# Fitting a minibinder to a viral methyltransferase

The starting design is a 63-residue minibinder that lays its second helix across a largely hydrophobic patch on the N-6-adenine-methyltransferase of Eiauvirus eiAU.

Target sequence: MSGYHDSKTAPEDKDCWRTPPEVFRYAVRTWGSFEIDAAAADHNHLVADYWTLADNALVQDWSGKRVWCNPPYSDIGPWVEKAATAEFCVMLVPADTSVKWFATAGELGASVIFITRGRLRFIHNATGKPGPSNKMGSCFLVFGGSRPGRVDFVTRAGVYQIGARRKVTVKRRVRAPHNAT

Starting design: MEEYRPGKYVVIVAKDGIKLIYEEKAEEYRKKYPNAIFIKVEAKTLQELAKAMYEVYQKAEKQ

This is the structural model for those sequences.
């Protein structure tokens, strides 16, 4: 059995990357809800159902599921292969158009949405610092969608604006129920 | 099997973003985007199309 390329996918804080909540909410608004967060942790998951390093997503059955996948970037290829087996999957990956896993995604019917006019900054869990500044932007790979084999663009600002629309939660604590005296 | 459609495309670089259309629709879009840049792309695979489009975006952003 072959799992991650980099066995250092431990839950150490320096190796844990968090998807900005706005980016995930953008994805939900664009494609609907997800059933599984494929590359998550107990304290860092976007969906109630999720797979951790110990679960090992690459040996799980993705068929019939709607999956969100922000994989480790050390070996994306196996994750692309699994994503293509899902009923529906959105992967968040580097915009690296010249590598083998990108070609494989296209061969497996993915569509591509490039995130333009800025870079996403994933946040280290423990340090609160932005992640490494890659030379490349990010894109979504969409498997099982209604528009296979398409290439589209979305701006970083547009992603964050759409993802932020749900942020009307600051008044939550004043909503204590007062029905009777 | 029913994935990428090989063929001739046009990438439109406009103020409101970058769009991809089939080449046969280019004249219709020239009327809508008179100041946009229209770039022809012929690609056999999704990877070729995506690479070409992303290169167009990167060049336009560096201007």
């Amino acid at each position: 059995m072959s799992g991650y390329h980099d066995s250092k996918t431990a839950p150490e804080d320096k190796d844990c990357w968090r998807t900005p909540p706005e980016v995930f909410r953008y994805a939900v608004r664009t494609w609907g809800s997800f059933e599984i967060d494929a590359a998550a942790a107990d304290h860092n998951h976007l969906v109630a159902d999720y797979w951790t390093l110990a679960d090992n997503a690459l040996v799980q059955d993705w068929s019939g599921k709607r999956v969100w996948c922000n994989p480790p970037y050390s070996d994306i290829g196996p994750w692309v292969e699994k994503a293509a087996t899902a009923e529906f999957c959105v992967m968040l990956v580097p915009a690296d158009t010249s590598v083998k896993w990108f070609a494989t995604a296209g061969e497996l019917g993915a569509s591509v949405i490039f995130i333009t006019r800025g870079r996403l900054r994933f946040i280290h869990n423990a340090t609160g610092k932005p992640g490494p500044s890659n030379k490349m932007g990010s894109c979504f790979l969409v498997f099982g969608g209604s528009r296979p084999g398409r290439v589209d663009f979305v701006t970083r600002a547009g992603v964050y604006q759409i993802g932020a629309r749900r942020k009307v939660t600051v008044k939550r604590r004043v909503r204590a129920p007062h029905n009777a005296t | 099997m029913e994935e990428y459609r090989p063929g001739k495309y046009v990438v439109i670089v406009a103020k409101d973003g970058i769009k991809l259309i089939y080449e046969e629709k280019a004249e219709e879009y020239r009327k809508k985007y008179p100041n946009a840049i229209f770039i022809k792309v012929e690609a056999k695979t999704l990877q070729e199309l995506a690479k070409a489009m992303y290169e167009v975006y990167q060049k336009a952003e560096k201007q």

Along that helix, binder residues L46, L49, A50, M53, Y54 and Y57 cover a surface built around target F102, F114, V151 and F153. Binder Q47 and Y57 also form hydrogen bonds to the target's backbone, while the binder's N-terminal loop and second strand add flanking contacts.

All structures and effects here come from computation, with no experimental measurement. Each variant is made from and compared with the current lead, initially the starting design.

## The helix and its neighboring strand

Binder Y57 rests against target T116 and F153 and hydrogen-bonds to the backbone of target R117. What does Y57L do?

It is predicted to weaken binding greatly, leaving no reliable bound arrangement. Leucine lacks the ring and the hydroxyl, which may matter in this sequence context.

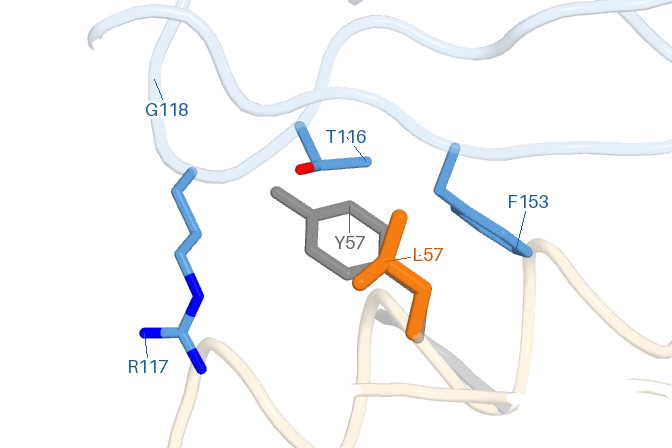
Y57L is shown near target T116, R117 and F153, with the old side chain gray, the new one orange and target residues blue. Only one of the repeated predictions is pictured each time, with dashes for its possible hydrogen bonds; the text counts only contacts that most of the models share.

Binder Y22, on the second strand, has no steady contact with the target. How does Y22I fare?

The variant is far inferior by the score, and its placement is uncertain. Interface contacts do not explain this; the tyrosine may support the binder's own fold.

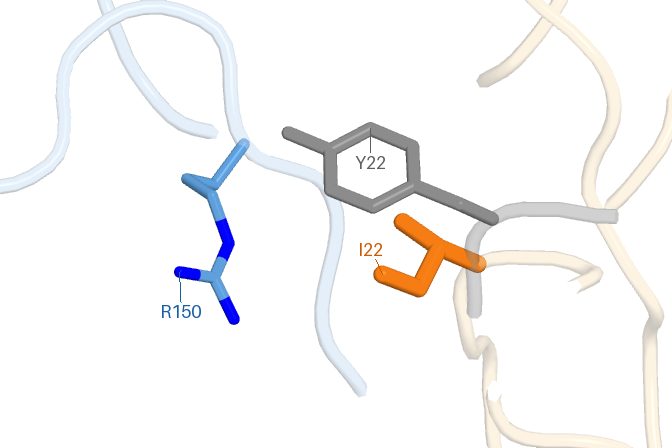
Y22I is shown with target R150.

On the binder's helix, Y54 meets target A95 and F114, and E61 grazes target R117 and G118. What follows from editing both along with the noncontacting Y22, in Y22G+Y54A+E61R?

The combination is predicted to destabilize the complex severely, and no clear docking position emerges. Alanine probably uncovers hydrophobic surface and glycine may loosen the strand, but the edits cannot be judged separately.

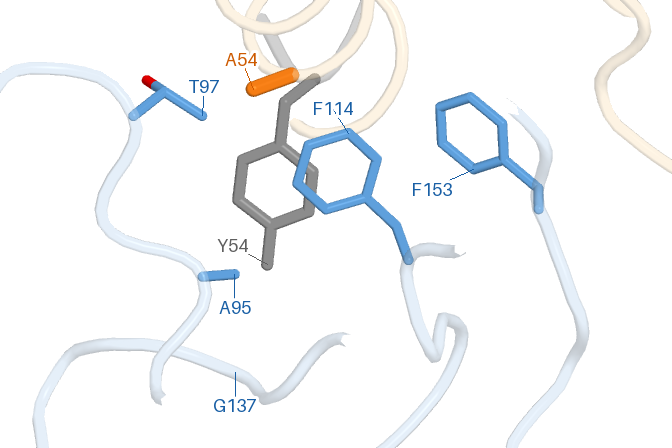
Y54A is overlaid on the current lead's pose near target A95, T97 and F114.

Binder Q47 hydrogen-bonds to the backbone of target T97 and V99 and touches target F102 and A103. Binder M53 covers target V151 and F153, and binder Y54 covers target A95 and F114. What is the effect of Q47M+M53V+Y54T?

This variant is predicted to bind much more weakly and cannot be placed reliably. Methionine cannot reproduce glutamine's hydrogen bonds, while valine and threonine are short, branched residues that suit helices poorly. Any of these could contribute.

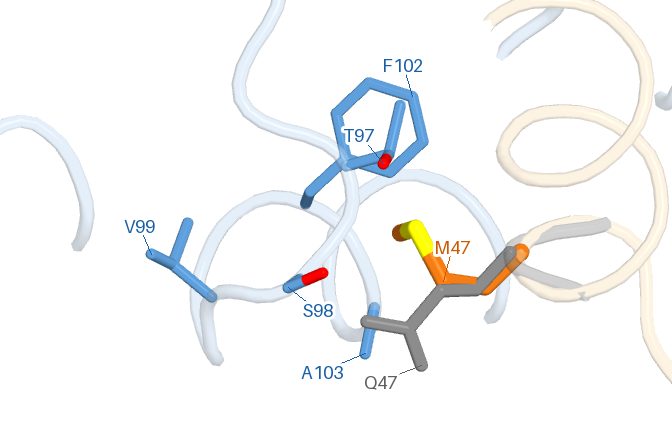
Q47M is overlaid on the current lead's pose beside target T97, V99, F102 and A103.

Binder I18 touches target F153, binder Y22 has no steady partner, and binder L46 nestles among target G106, V112, G149 and V151. How does I18S+Y22M+L46K compare?

By the score it is far inferior, with no dependable model of the complex. Burying a lysine's charge is one plausible cost, though the two strand edits may share responsibility.

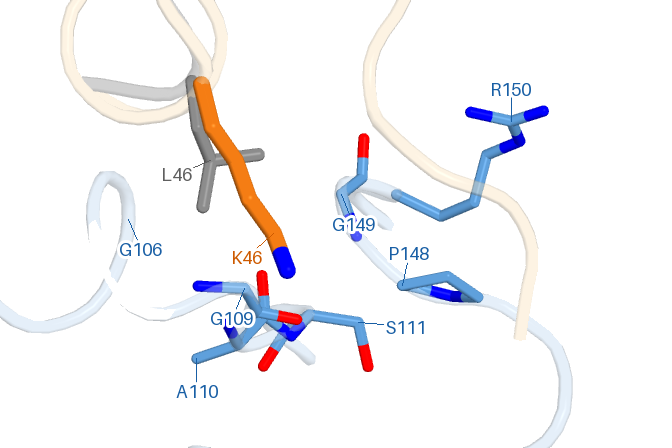
L46K is overlaid on the current lead's pose near target G106, A110 and G149.

Histidine offers a smaller, polar ring where binder Y57 meets target T116, R117 and F153. What happens with Y57H?

The edit is predicted to weaken binding sharply, and the binder's position becomes unclear. Histidine may be too short to reach the backbone of target R117 as tyrosine does.

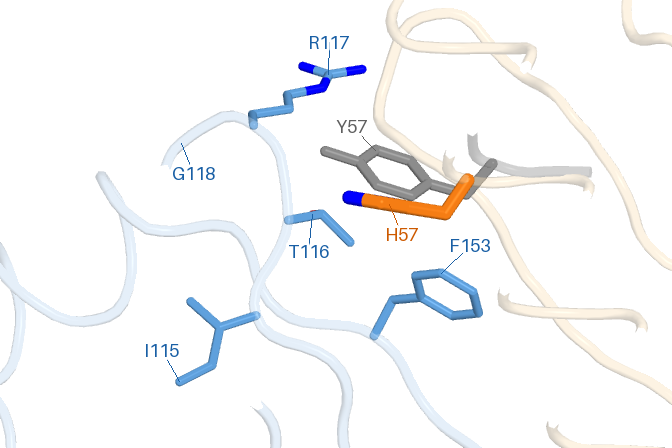
Y57H is overlaid on the current lead's pose beside target T116, R117 and F153.

## The N-terminal loop and the helix face

Binder Y4 lies against target G149, binder G17 has no steady contact, and binder Y57 engages target T116, R117 and F153. What does Y4F+G17E+Y57L do?

It is predicted to strengthen binding greatly and becomes the current lead, so all three edits carry forward. Binder F4 forms a backbone-to-backbone hydrogen bond with target G149, and binder L57 fits against target F114, T116 and F153. Binder E17 has no steady partner. Elsewhere, the backbone of binder M1 gains a hydrogen bond to target R150, binder K51 gains one to target S98, and binder Y54 reaches target T97.

Because Y57L alone is strongly unfavorable, Y4F, G17E or both must account for the reversal. Phenylalanine may let the loop settle closer, and replacing a flexible glycine may steady the strand, but no variant separates these ideas.

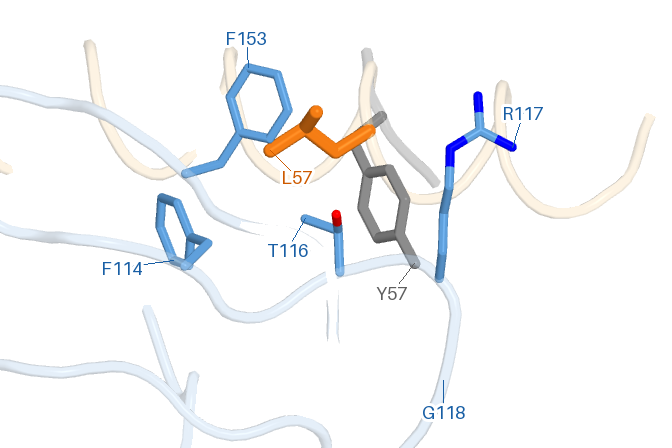
Y57L is shown with target F114, T116, R117 and F153.

Binder M1 bonds through its backbone to target R150, and binder A50 faces target F102, F114 and V151. Binder K51 touches target T97 and bonds to target S98. What comes of M1L+A50L+K51Y?

These edits are predicted to destabilize the complex greatly, and no trustworthy arrangement results. Leucine may overfill the space that alanine occupies, and tyrosine may forfeit the lysine's hydrogen bond; neither effect is isolated.

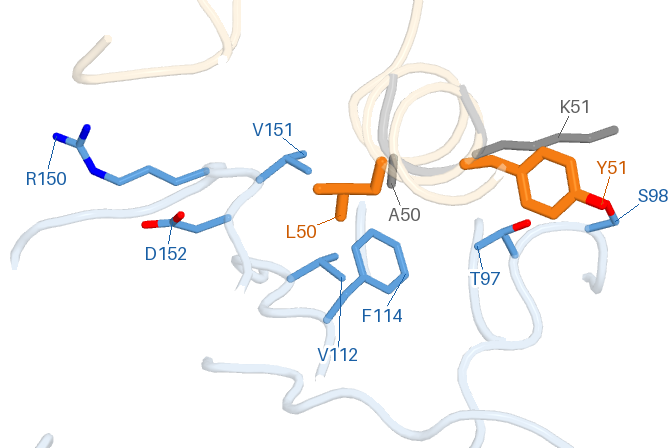
A50L+K51Y is overlaid on the current lead's pose near target T97, S98, F114 and V151.

Binder L46 now contacts target G106, G149 and V151, and binder Y54 contacts target A95, T97 and F114. Binder E61 leans on target R117 and bonds to its backbone. How does L46K+Y54V+E61P fare?

The variant is predicted to bind far more weakly, without a settled position. A buried charge, a lost aromatic ring and a proline in the helix are all possible causes.

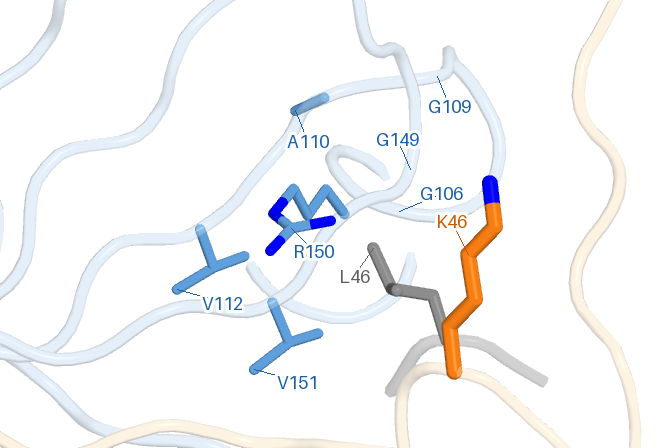
L46K is shown among target G106, V112, G149 and V151.

From the second strand, binder I18 reaches target F153. What does I18K do on its own?

It is far inferior by the score, and its docking is unresolved. Isoleucine probably shields the edge of the aromatic patch better than a charged side chain can, a reading that also fits the variant containing polar I18S.

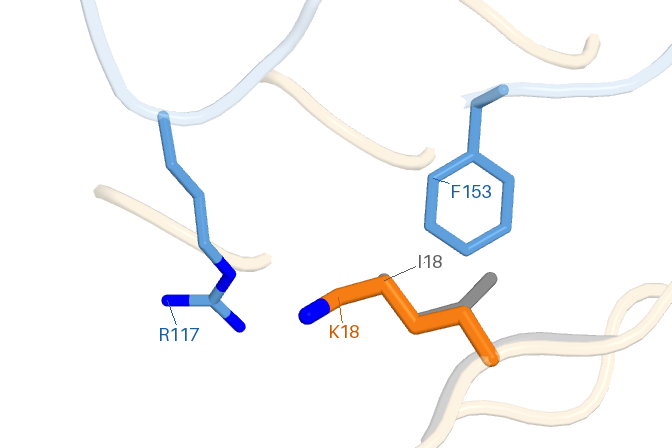
I18K is overlaid on the current lead's pose near target R117 and F153.

L46N puts an amide of roughly leucine's size into the hollow lined by target G106, G149 and V151. What is the result?

The edit is predicted to weaken binding severely, and no convincing complex forms in the model. Together with both variants containing L46K, this suggests that the hollow needs a nonpolar occupant. An amide would shed water there with little compensation.

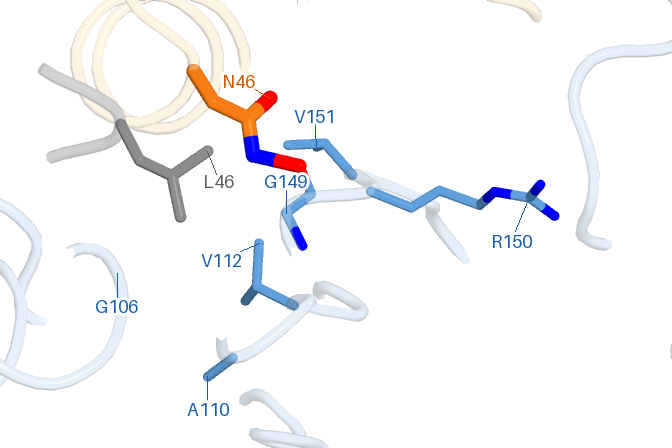
L46N is shown among target G106, V112, G149 and V151.

Binder E2 only brushes target R150, binder K51 engages target T97 and S98, and binder L57 covers target F114, T116 and F153. How does E2W+K51N+L57M compare?

It is predicted to bind much more weakly, and its contacts cannot be assigned reliably. Asparagine may fall short of target S98, or tryptophan may disturb the loop, but the individual effects are unknown.

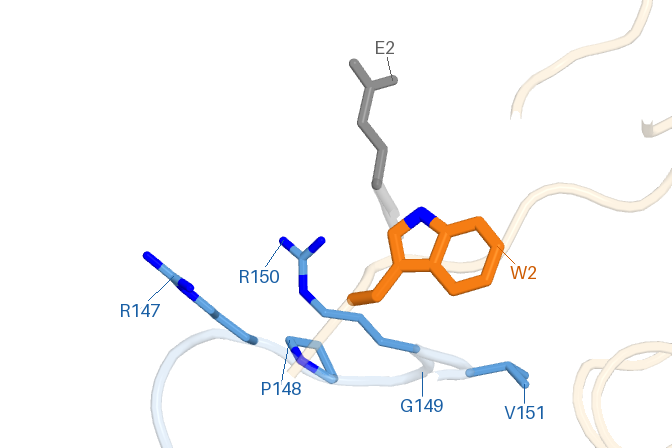
E2W is overlaid on the current lead's pose near target R147, P148, G149 and R150.

What if only binder E2, with its light contact to target R150, is changed, as in E2L?

This is predicted to destabilize the complex greatly. Binder L2 gains a backbone-to-backbone hydrogen bond with target V151, and binder M1 now touches target I113 and D152. However, the bonds from binder M1 to target R150 and binder K51 to target S98 disappear, as does the contact of binder A50 with target V151. The loop seems to rearrange at the expense of the helix's fit.

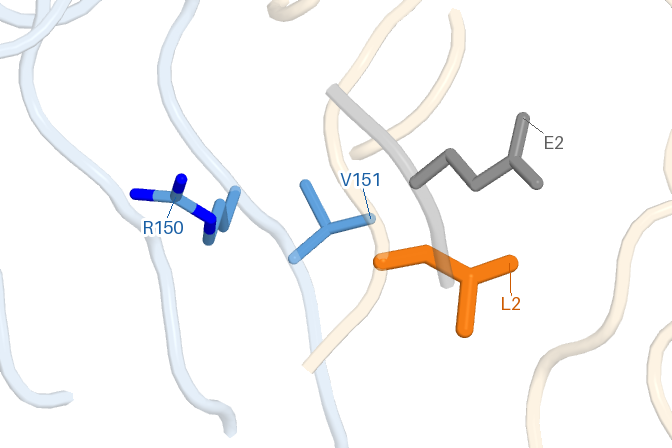
E2L is shown beside target R150 and V151.

Next along the loop, binder E3 rests on target P148. What does E3Y do?

The variant is inferior by the score, though less drastically so. Binder Y3 touches target L108, G109 and P148, and binder L46 reaches target V112. Yet binder M1, F4 and K51 lose their hydrogen bonds to target R150, G149 and S98, respectively. The added packing apparently does not repay that loss.

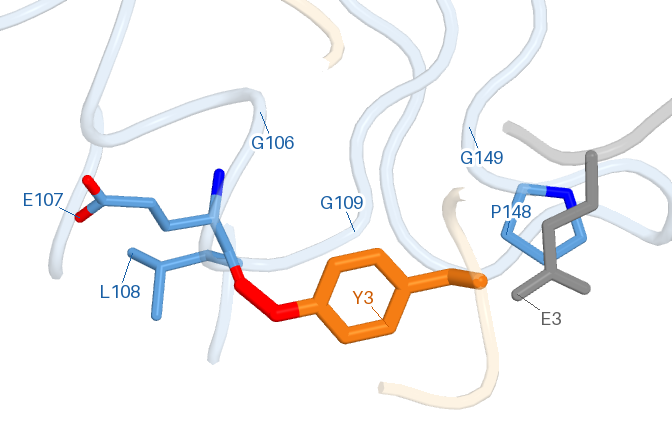
E3Y is shown near target L108, G109 and P148, with the old binder overlaid on the new pose.

## The central patch and the sheet behind the helix

Binder L49 sits against target V151. What happens with L49Q?

The edit is predicted to weaken binding greatly, leaving the binder without a well-defined position. A polar amide is probably a poor partner for valine's hydrocarbon side chain.

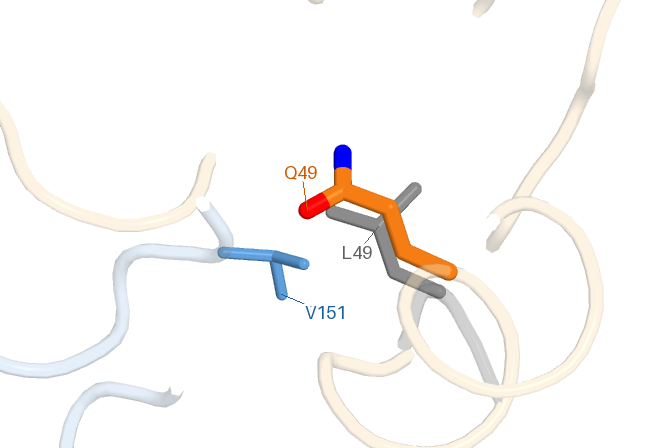
L49Q is shown beside target V151.

The methyl group of binder A50 meets target F102, F114 and V151. How does A50Q fare?

This variant is predicted to bind far more weakly, and its placement is unreliable. Since the variant containing nonpolar A50L also fares badly, crowding is a plausible shared cause, perhaps worsened here by polarity.

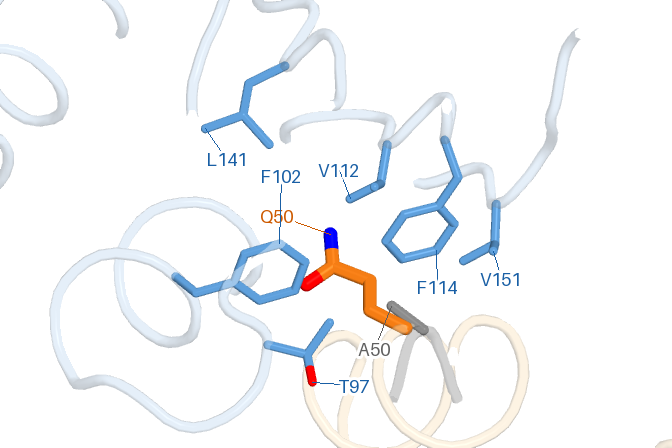
A50Q is overlaid on the current lead's pose among target F102, V112, F114 and V151.

Binder V11, on the first strand, makes no lasting contact with the target. What does V11I do?

It is predicted to stabilize the complex, and the variant becomes the current lead. Binder I11 has no steady target contact either, so direct contacts do not explain the gain. Its extra carbon may fill out the binder's core and support the helix.

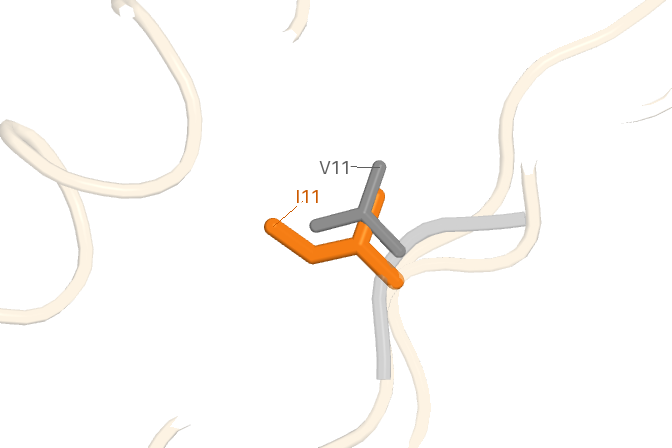
V11I is shown with no target residue close enough to be drawn.

## The whole interface

The best design overall is Y4F+V11I+G17E+Y57L. Its interface is modelled with confidence, and it is predicted to bind much more tightly than the starting design.

Final design: MEEFRPGKYVIIVAKDEIKLIYEEKAEEYRKKYPNAIFIKVEAKTLQELAKAMYEVLQKAEKQ

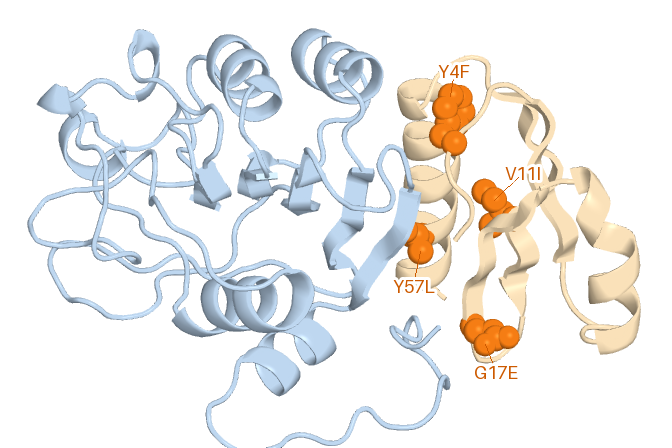
The final complex is shown with the target pale blue, the binder pale orange and side chains that differ from the start as orange spheres.

The predictions favor a helix with a nonpolar face over target F102, F114, V151 and F153. Single edits support leucine at binder positions 46 and 49, a small alanine at 50 and a hydrophobic I18 alongside. Binder M53 and Y54 extend this face, though they are edited only in combinations. Leucine at binder position 57 is favored only in the company of Y4F+G17E.

Around that center, the favored designs keep hydrogen bonds from binder Q47, K51 and E61 to target T97, S98 and R117, and from the backbone of binder M1 and F4 to target R150 and G149. Away from the target, they have Y22 and preferably I11 in the binder's sheet. The predictions argue against polar or charged side chains on the hydrophobic patch, bulk at binder position 50, and loop edits that gain packing by giving up the surrounding hydrogen bonds.